User: A leucine in one of the target's loops is surrounded by side chains from my 67-residue minibinder. The target is an OB-fold protein from Eggerthella.

Target sequence: MVYHAWKYDDPSLSYNSYTVADLLNELEGNAMRAKDAHKNELVQLKGYIAGFDASGSYVTVGTSDRWSFDDVRCDIETDEQKAILSDHSVGDYICLQGKITMVGELLGYSMDIHRIL

Starting binder: NIPFAGMTPDEALAELLEFIREEGAPGNVEVSEDEYDLLKPMNVDQLRQAYLKVPYRLRKIKARRAQ

This is the structural model for those sequences.
Amino acid sequence: MVYHAWKYDDPSLSYNSYTVADLLNELEGNAMRAKDAHKNELVQLKGYIAGFDASGSYVTVGTSDRWSFDDVRCDIETDEQKAILSDHSVGDYICLQGKITMVGELLGYSMDIHRIL
Amino acid sequence: NIPFAGMTPDEALAELLEFIREEGAPGNVEVSEDEYDLLKPMNVDQLRQAYLKVPYRLRKIKARRAQ
């Protein structure tokens, strides 16, 4: 088992910026194309916190549409990230960087969090 | 009624996968390998959250394919 013990503090990394709405629109348009474009992509994600996993493994980040269940699962990778997110509430605007790890028609997007801005 | 009440994670996963198979069959919507890998380690609370999301996603897929 390989641990990711270090942060992605490499200033040469380039993150492409999207809102959650942007990513969801692309998925709805063509899920195969969305997977080809975004799986393993470094992204800066902008959206609104939709929920906190009870076991502390991830948060979900959605659009401003409070009636939508569509969101991005953002996996918490470090204690620093967990501490930052513990000071947030559902509905807060958030900007975070990370890598998209899964794109699927049914579950949408998942990503690993590199840092919270 | 709380989905998957009283189930183990393995039982809840099996129920969710059966639900997806039945509800996705008309449109050939299946769980991908990557999605299965995400679901497999989930606890019951996480599987319950996925269960709430899947019908919403299926409804959107069906509406789009009806156009």

What does that site look like?

Model: The leucine is target L106. Binder I20, V29, R57 and L58 gather around it, and binder E35 hydrogen-bonds to the loop's backbone. Nearby, basic residues on the binder's third helix meet target E28, D70 and D71. All structures and binding effects here are computed, with no binder made or measured. Each mutant is compared with the baseline, the best design so far.

User: What does I20S+L38A+L52A+Y56F do?

Model: It underperforms in silico by a wide margin. The smaller residues at binder positions 20 and 38 give up close contact with target L106 and R73. Binder F56 keeps target F69 but lacks tyrosine's hydroxyl and its bond to target S68. Lost hydrophobic coverage is a plausible cause, though no edit is isolated.

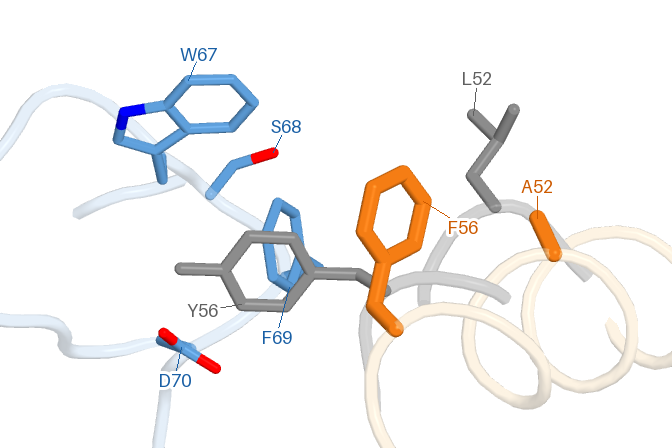
Binder Y56F and L52A near target W67, S68, F69 and D70, with old side chains gray, new ones orange and target residues blue. Here and below, any dashes link polar atoms that lie close in one sampled model; the text goes by what most predictions agree on, which may be fewer bonds.

User: And R21A+L38F+V54I+Y56K?

Model: Predicted binding is sharply reduced. Binder F38 adds target M102 and S110 to its R73 contact, and I54 settles against target L106 and L107. However, binder K56 retains only target F69, and V29 leaves target L106. The extra bulk may disturb the fit around it.

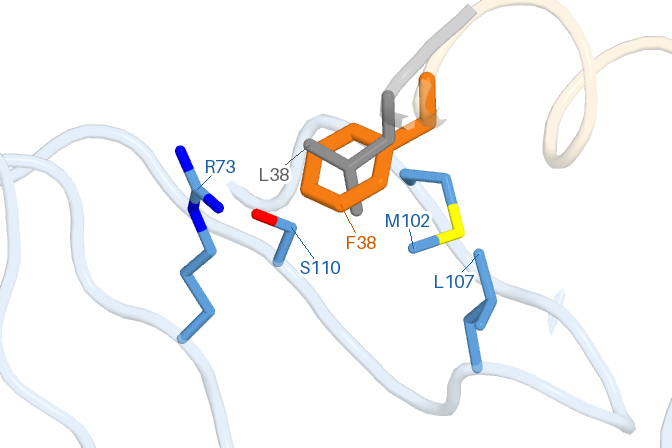
Binder L38F with target R73, M102, L107 and S110.

User: How about A14S+K60R?

Model: Predicted binding is essentially unchanged. Binder position 14 is off the interface, and R60 makes the same salt bridges to target E28 and D70 as lysine, so either positive side chain seems to serve. The starting design remains the baseline.

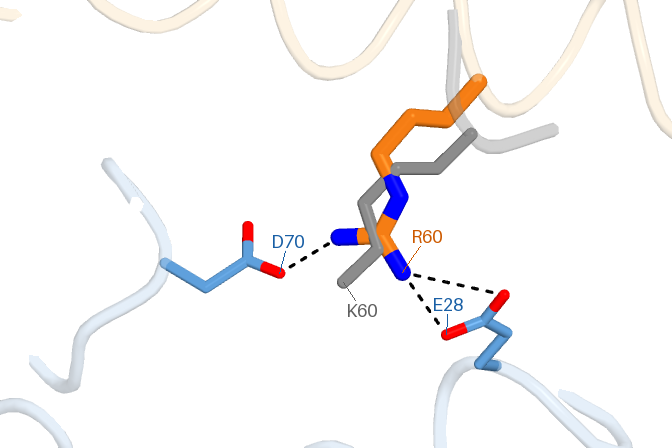
Binder K60R with target E28 and D70.

User: What about K53R+R57H+K60R+R64K, all in the third helix?

Model: The predicted effect is strongly negative. Binder R57 bridges target E28 and D70 and bonds to the E105 backbone, whereas the shorter, mostly neutral histidine reaches only D70. Binder R53 keeps its salt bridge to target D71 but loses the backbone bonds. With K60R apparently tolerated, suspicion falls on the other edits.

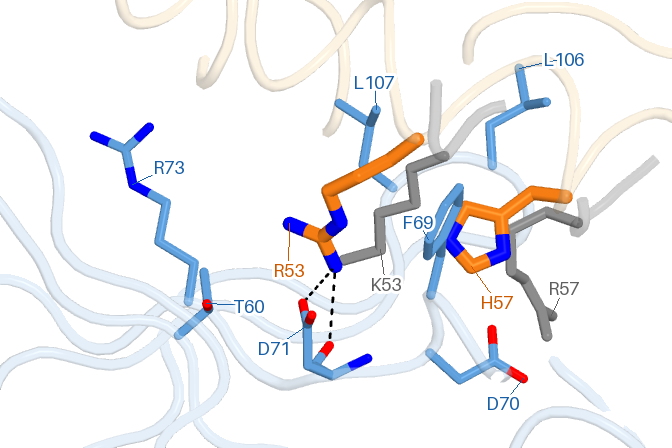
Binder R57H and K53R with target F69, D70, D71, L106 and L107.

User: How does K53R+R57A+L58F+R65N fare?

Model: It underperforms in silico. Binder A57 and F58 still touch target L106, but alanine cannot make arginine's polar links, and binder N65 drops the salt bridge to target E105. Removing positive charge opposite an acidic surface probably costs more than binder R53's new bond to the target F69 backbone returns.

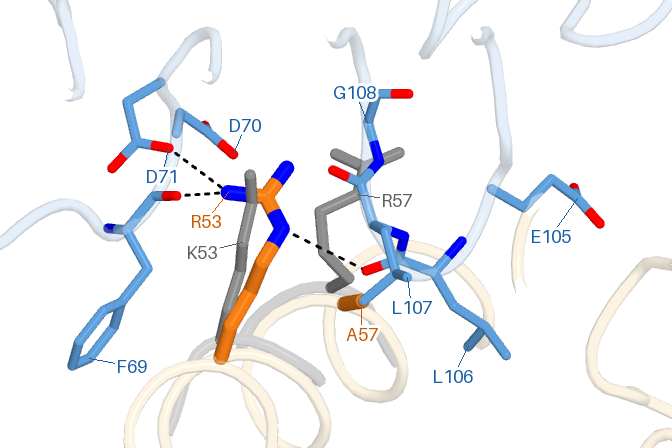
Binder K53R and R57A with target F69, D70, D71, E105, L106 and L107.

User: What happens with V31L+Y56S?

Model: Predicted binding is improved, and this becomes the baseline. In a binder loop, valine only grazes target L106, while the longer L31 rests against it. Binder S56 gives up tyrosine's contacts with target S68 and D70 and merely brushes F69. Better burial of target L106 is the likelier source of the gain.

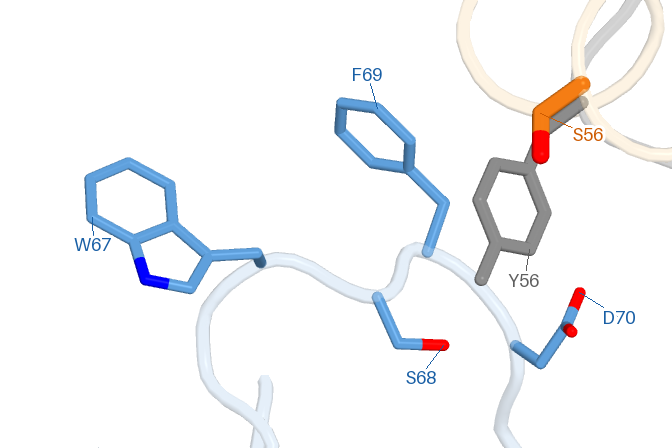
Binder Y56S with target W67, S68, F69 and D70.

User: Next is E35T+K53W+R57G+R65N.

Model: This mutant underperforms badly in silico, and the binder shifts position. In the second helix, E35 bonds to the backbone of target E105, L106 and L107; the shorter threonine bonds only to E105. The other edits remove salt bridges to target E28, D70, D71 and E105. Together these losses plausibly loosen the binder's hold.

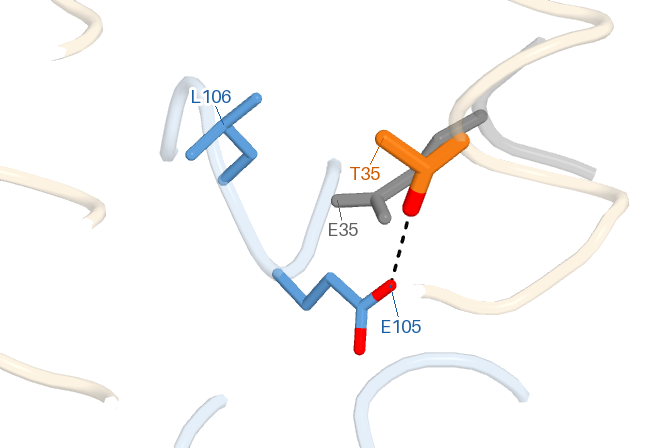
Binder E35T with target E105 and L106, the old binder overlaid on the new pose.

User: And E30P+L38N+L58M+R65G?

Model: The predicted effect is large and negative. Binder N38 leaves target R73 for M102 and the T101 backbone, and G65 cannot pair with target E105. Binder M58 still meets target L106, but the unedited E35 loses part of its grip on that loop, which may matter more.

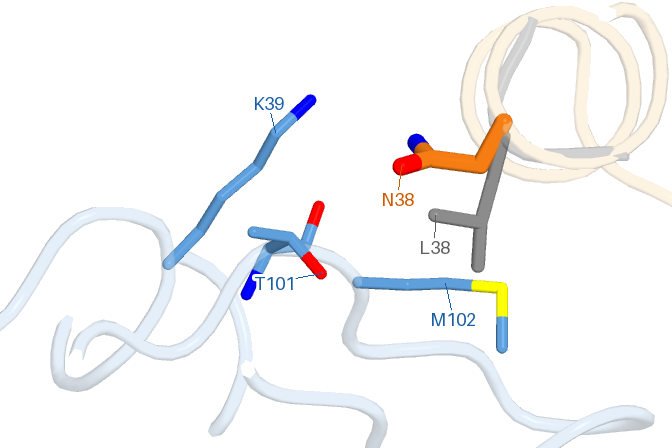
Binder L38N with target K39, T101 and M102, the old binder overlaid on the new pose.

User: What does K53T+S56Y give?

Model: Predicted binding is reduced. Binder Y56 regains target S68, F69 and D70, but T53 cannot form lysine's salt bridge to target D71, and binder R57 loses its bridge to target E28. In this setting, the restored ring does not seem to make up for them.

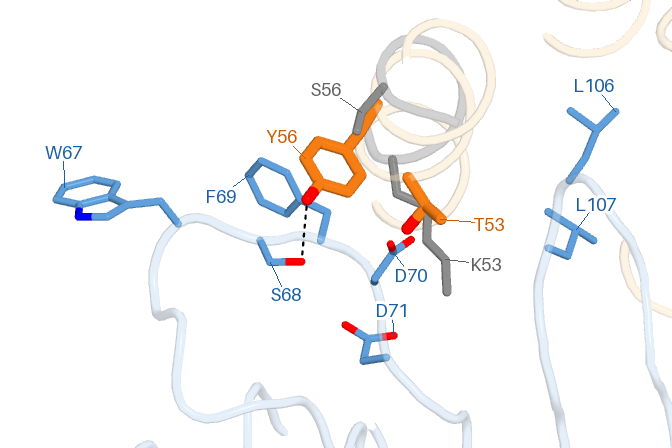
Binder S56Y and K53T with target S68, F69, D70, D71 and L106.

User: How about E35Y+L58F+I61K+R64H?

Model: It falls far short of the baseline in silico, with no reliable bound arrangement to inspect. The replaced residues normally contact the target stretch from M102 to L107, plus E28. A tyrosine at binder position 35 is unlikely to reproduce glutamate's backbone bonds, though any of the edits could contribute.

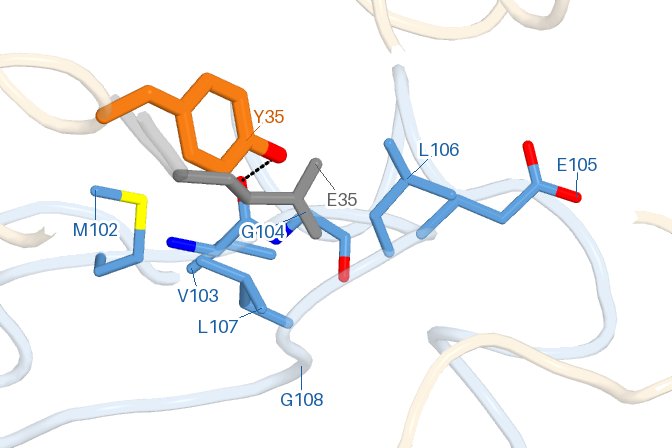
Binder E35Y with target M102, G104, E105, L106 and L107.

User: And R57Y+L58Y?

Model: Predicted binding is greatly reduced. Binder Y57 lies against target D70, L106, L107 and G108, but has no charge to pair with E28 or D70. Binder Y58 abandons leucine's contact with target L106. Aromatic surface appears a poor substitute for this charged and aliphatic pair.

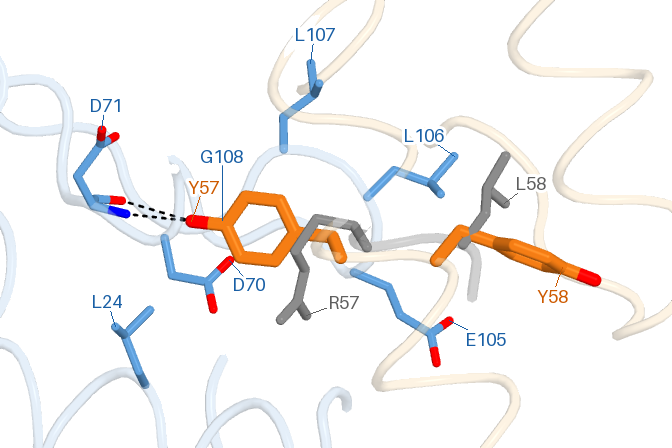
Binder R57Y and L58Y with target D70, D71, L106, L107 and G108.

User: What about L31V+E35A+L39V+N43Q?

Model: The predicted effect is severely negative, and the binder's placement is uncertain. The edits at binder positions 31, 35 and 39 shorten side chains that meet target L106 or L107. Alanine also lacks the carboxylate that accepts the loop's backbone hydrogen bonds, a likely contributor.

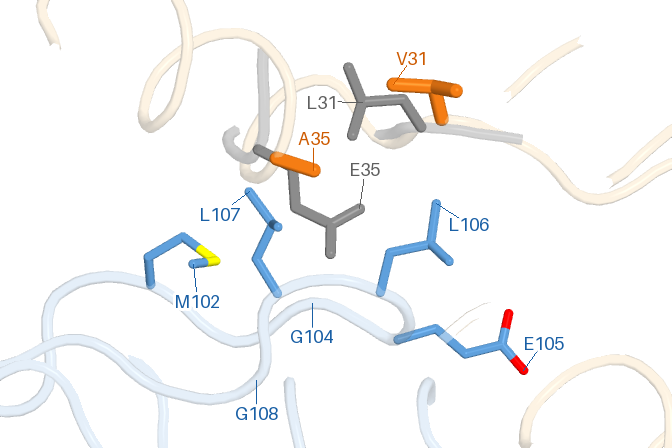
Binder E35A and L31V with target M102, E105, L106 and L107, overlaid on the baseline's pose.

User: How does E22R+L39I+L52Y+S56Y do?

Model: It outperforms in silico and is the new baseline. Binder Y52 reaches target F69, which leucine does not, and Y56 again covers target S68, F69 and D70. Binder I39 eases away from target L107, and R22 is off the interface. Aromatic rings around target F69 may explain the gain, but the edits cannot be separated.

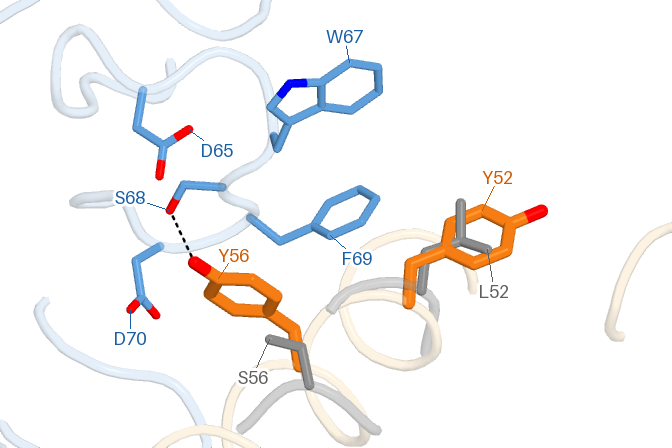
Binder S56Y and L52Y with target W67, S68, F69 and D70.

User: What comes of E30Q+L38D+K60Y+I61M?

Model: Predicted binding is much reduced, and the binder moves. Binder D38 trades leucine's contact with target R73 for a salt bridge to target K39, which binder D34 loses. Binder Y60 touches target E28 but forfeits the bridges to E28 and D70. The new charge pairing seems to displace an existing one.

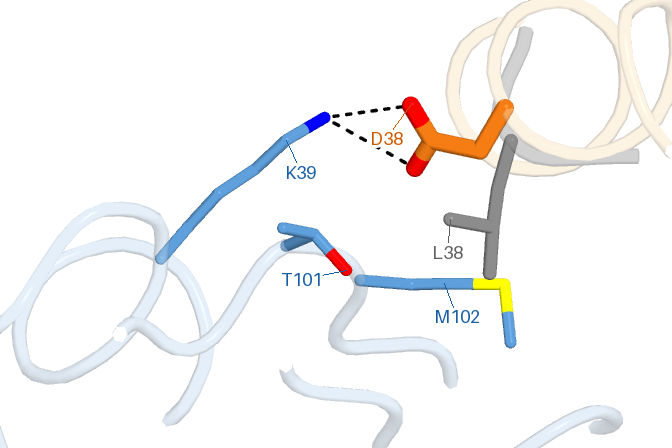
Binder L38D with target K39, T101 and M102, the old binder overlaid on the new pose.

User: And N28G+K53T+V54A+P55A?

Model: The predicted effect is positive, so all these edits join the baseline. Binder T53 loses the bridge to target D71 but bonds to the target F69 backbone and stays against L107. Binder L31 gains target L107, and R57 gains target L27 while losing E28. Replacing binder P55 may let the helix settle differently, though the contacts cannot show that. Since K53T also appears in a weaker-ranked mutant, context seems to matter.

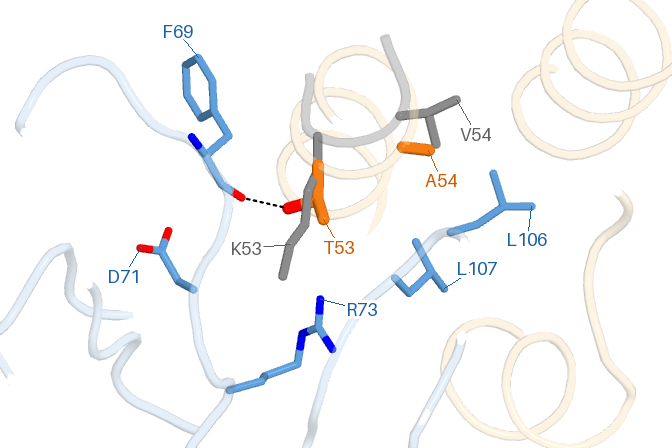
Binder K53T and V54A with target F69, D71, L106 and L107.

User: What does L31E+Y56F+R57E+L58F do?

Model: It underperforms heavily in silico and yields no trustworthy complex. Binder E31 would put a charge where leucine covers target L106 and L107, and E57 would face the like-charged target D70. Either mismatch could be responsible.

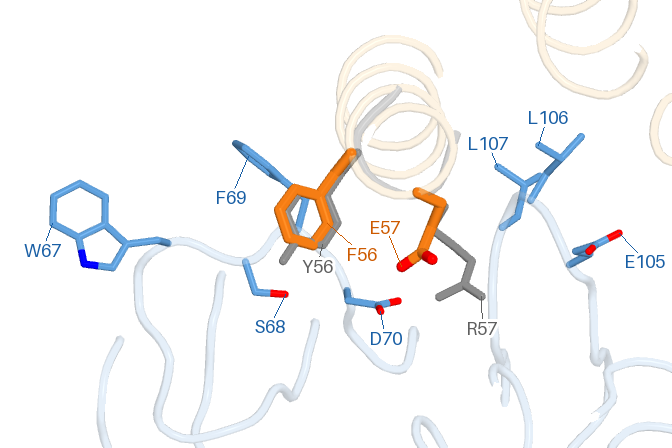
Binder R57E and Y56F with target F69, D70, E105 and L106, overlaid on the baseline's pose.

User: How about E30Y+E35F+L38Y+R57V?

Model: Predicted binding is drastically reduced, again without a dependable placement. Binder E35 and R57 both bond to the backbone of the target's L106 loop, which the side chains of phenylalanine and valine cannot do. That probably contributes, alongside the added bulk at binder position 38.

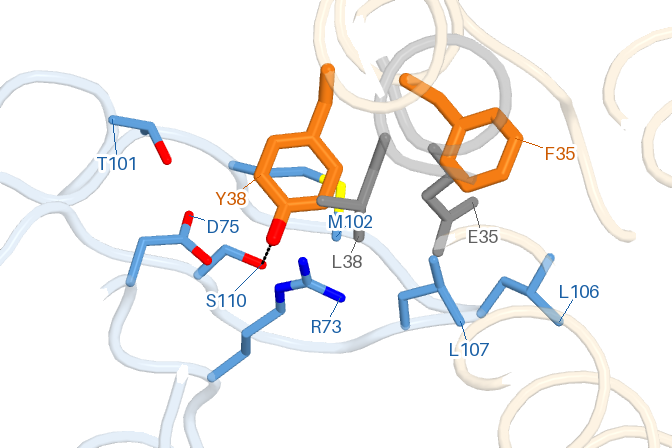
Binder E35F and L38Y with target R73, M102, L106 and L107.

User: And L31V+M42F+A50I+L58I?

Model: The predicted effect is negative. Binder V31 withdraws from target L107 and only skims L106, and binder L38 loses target R73. Binder I50 gains target L107 and I58 keeps L106, apparently without compensating. This fits the idea that binder position 31 benefits from leucine's reach.

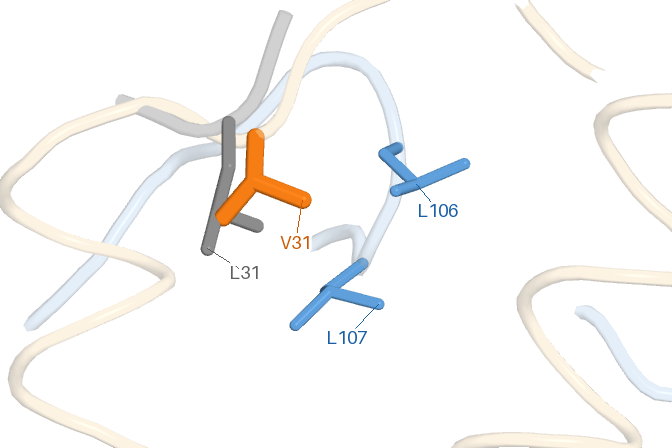
Binder L31V with target L106 and L107.

User: Which design is best overall?

Model: The one carrying E22R+N28G+V31L+L39I+L52Y+K53T+V54A+P55A, with binder position 56 back to tyrosine. It far outperforms the start in silico, and its interface is modelled with confidence.

Final binder: NIPFAGMTPDEALAELLEFIRREGAPGGVELSEDEYDLIKPMNVDQLRQAYYTAAYRLRKIKARRAQ

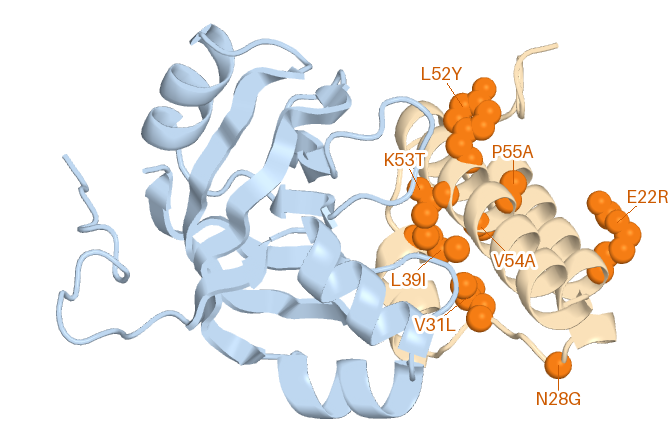
The final complex, target pale blue and binder pale orange, with side chains that differ from the start as orange spheres.

User: So what does this target want from a binder?

Model: The predictions favor aliphatic cover for target L106 and L107, from binder V29, L31 and L58, with glutamate at binder position 35 bonding to that loop's backbone. They also favor binder R57 linking target D70 to the E105 backbone, and lysine or arginine at binder position 60 facing target E28 and D70.

Around this core, the preferred design sets binder Y52 and Y56 against target F69, and L38 against target R73. Binder D34 pairs with target K35 and K39, and Q46 bonds to target D53 and S55, though neither is varied. Binder positions 53 and 56 look more adaptable, depending on their neighbors.

The predictions argue against replacing binder E35, L38 or R57, putting aromatics at binder position 58, or shortening or charging L31. These edits always come in combinations, so their individual costs are inferred. Above all, avoid trading the backbone bonds and matched charges for bulk alone.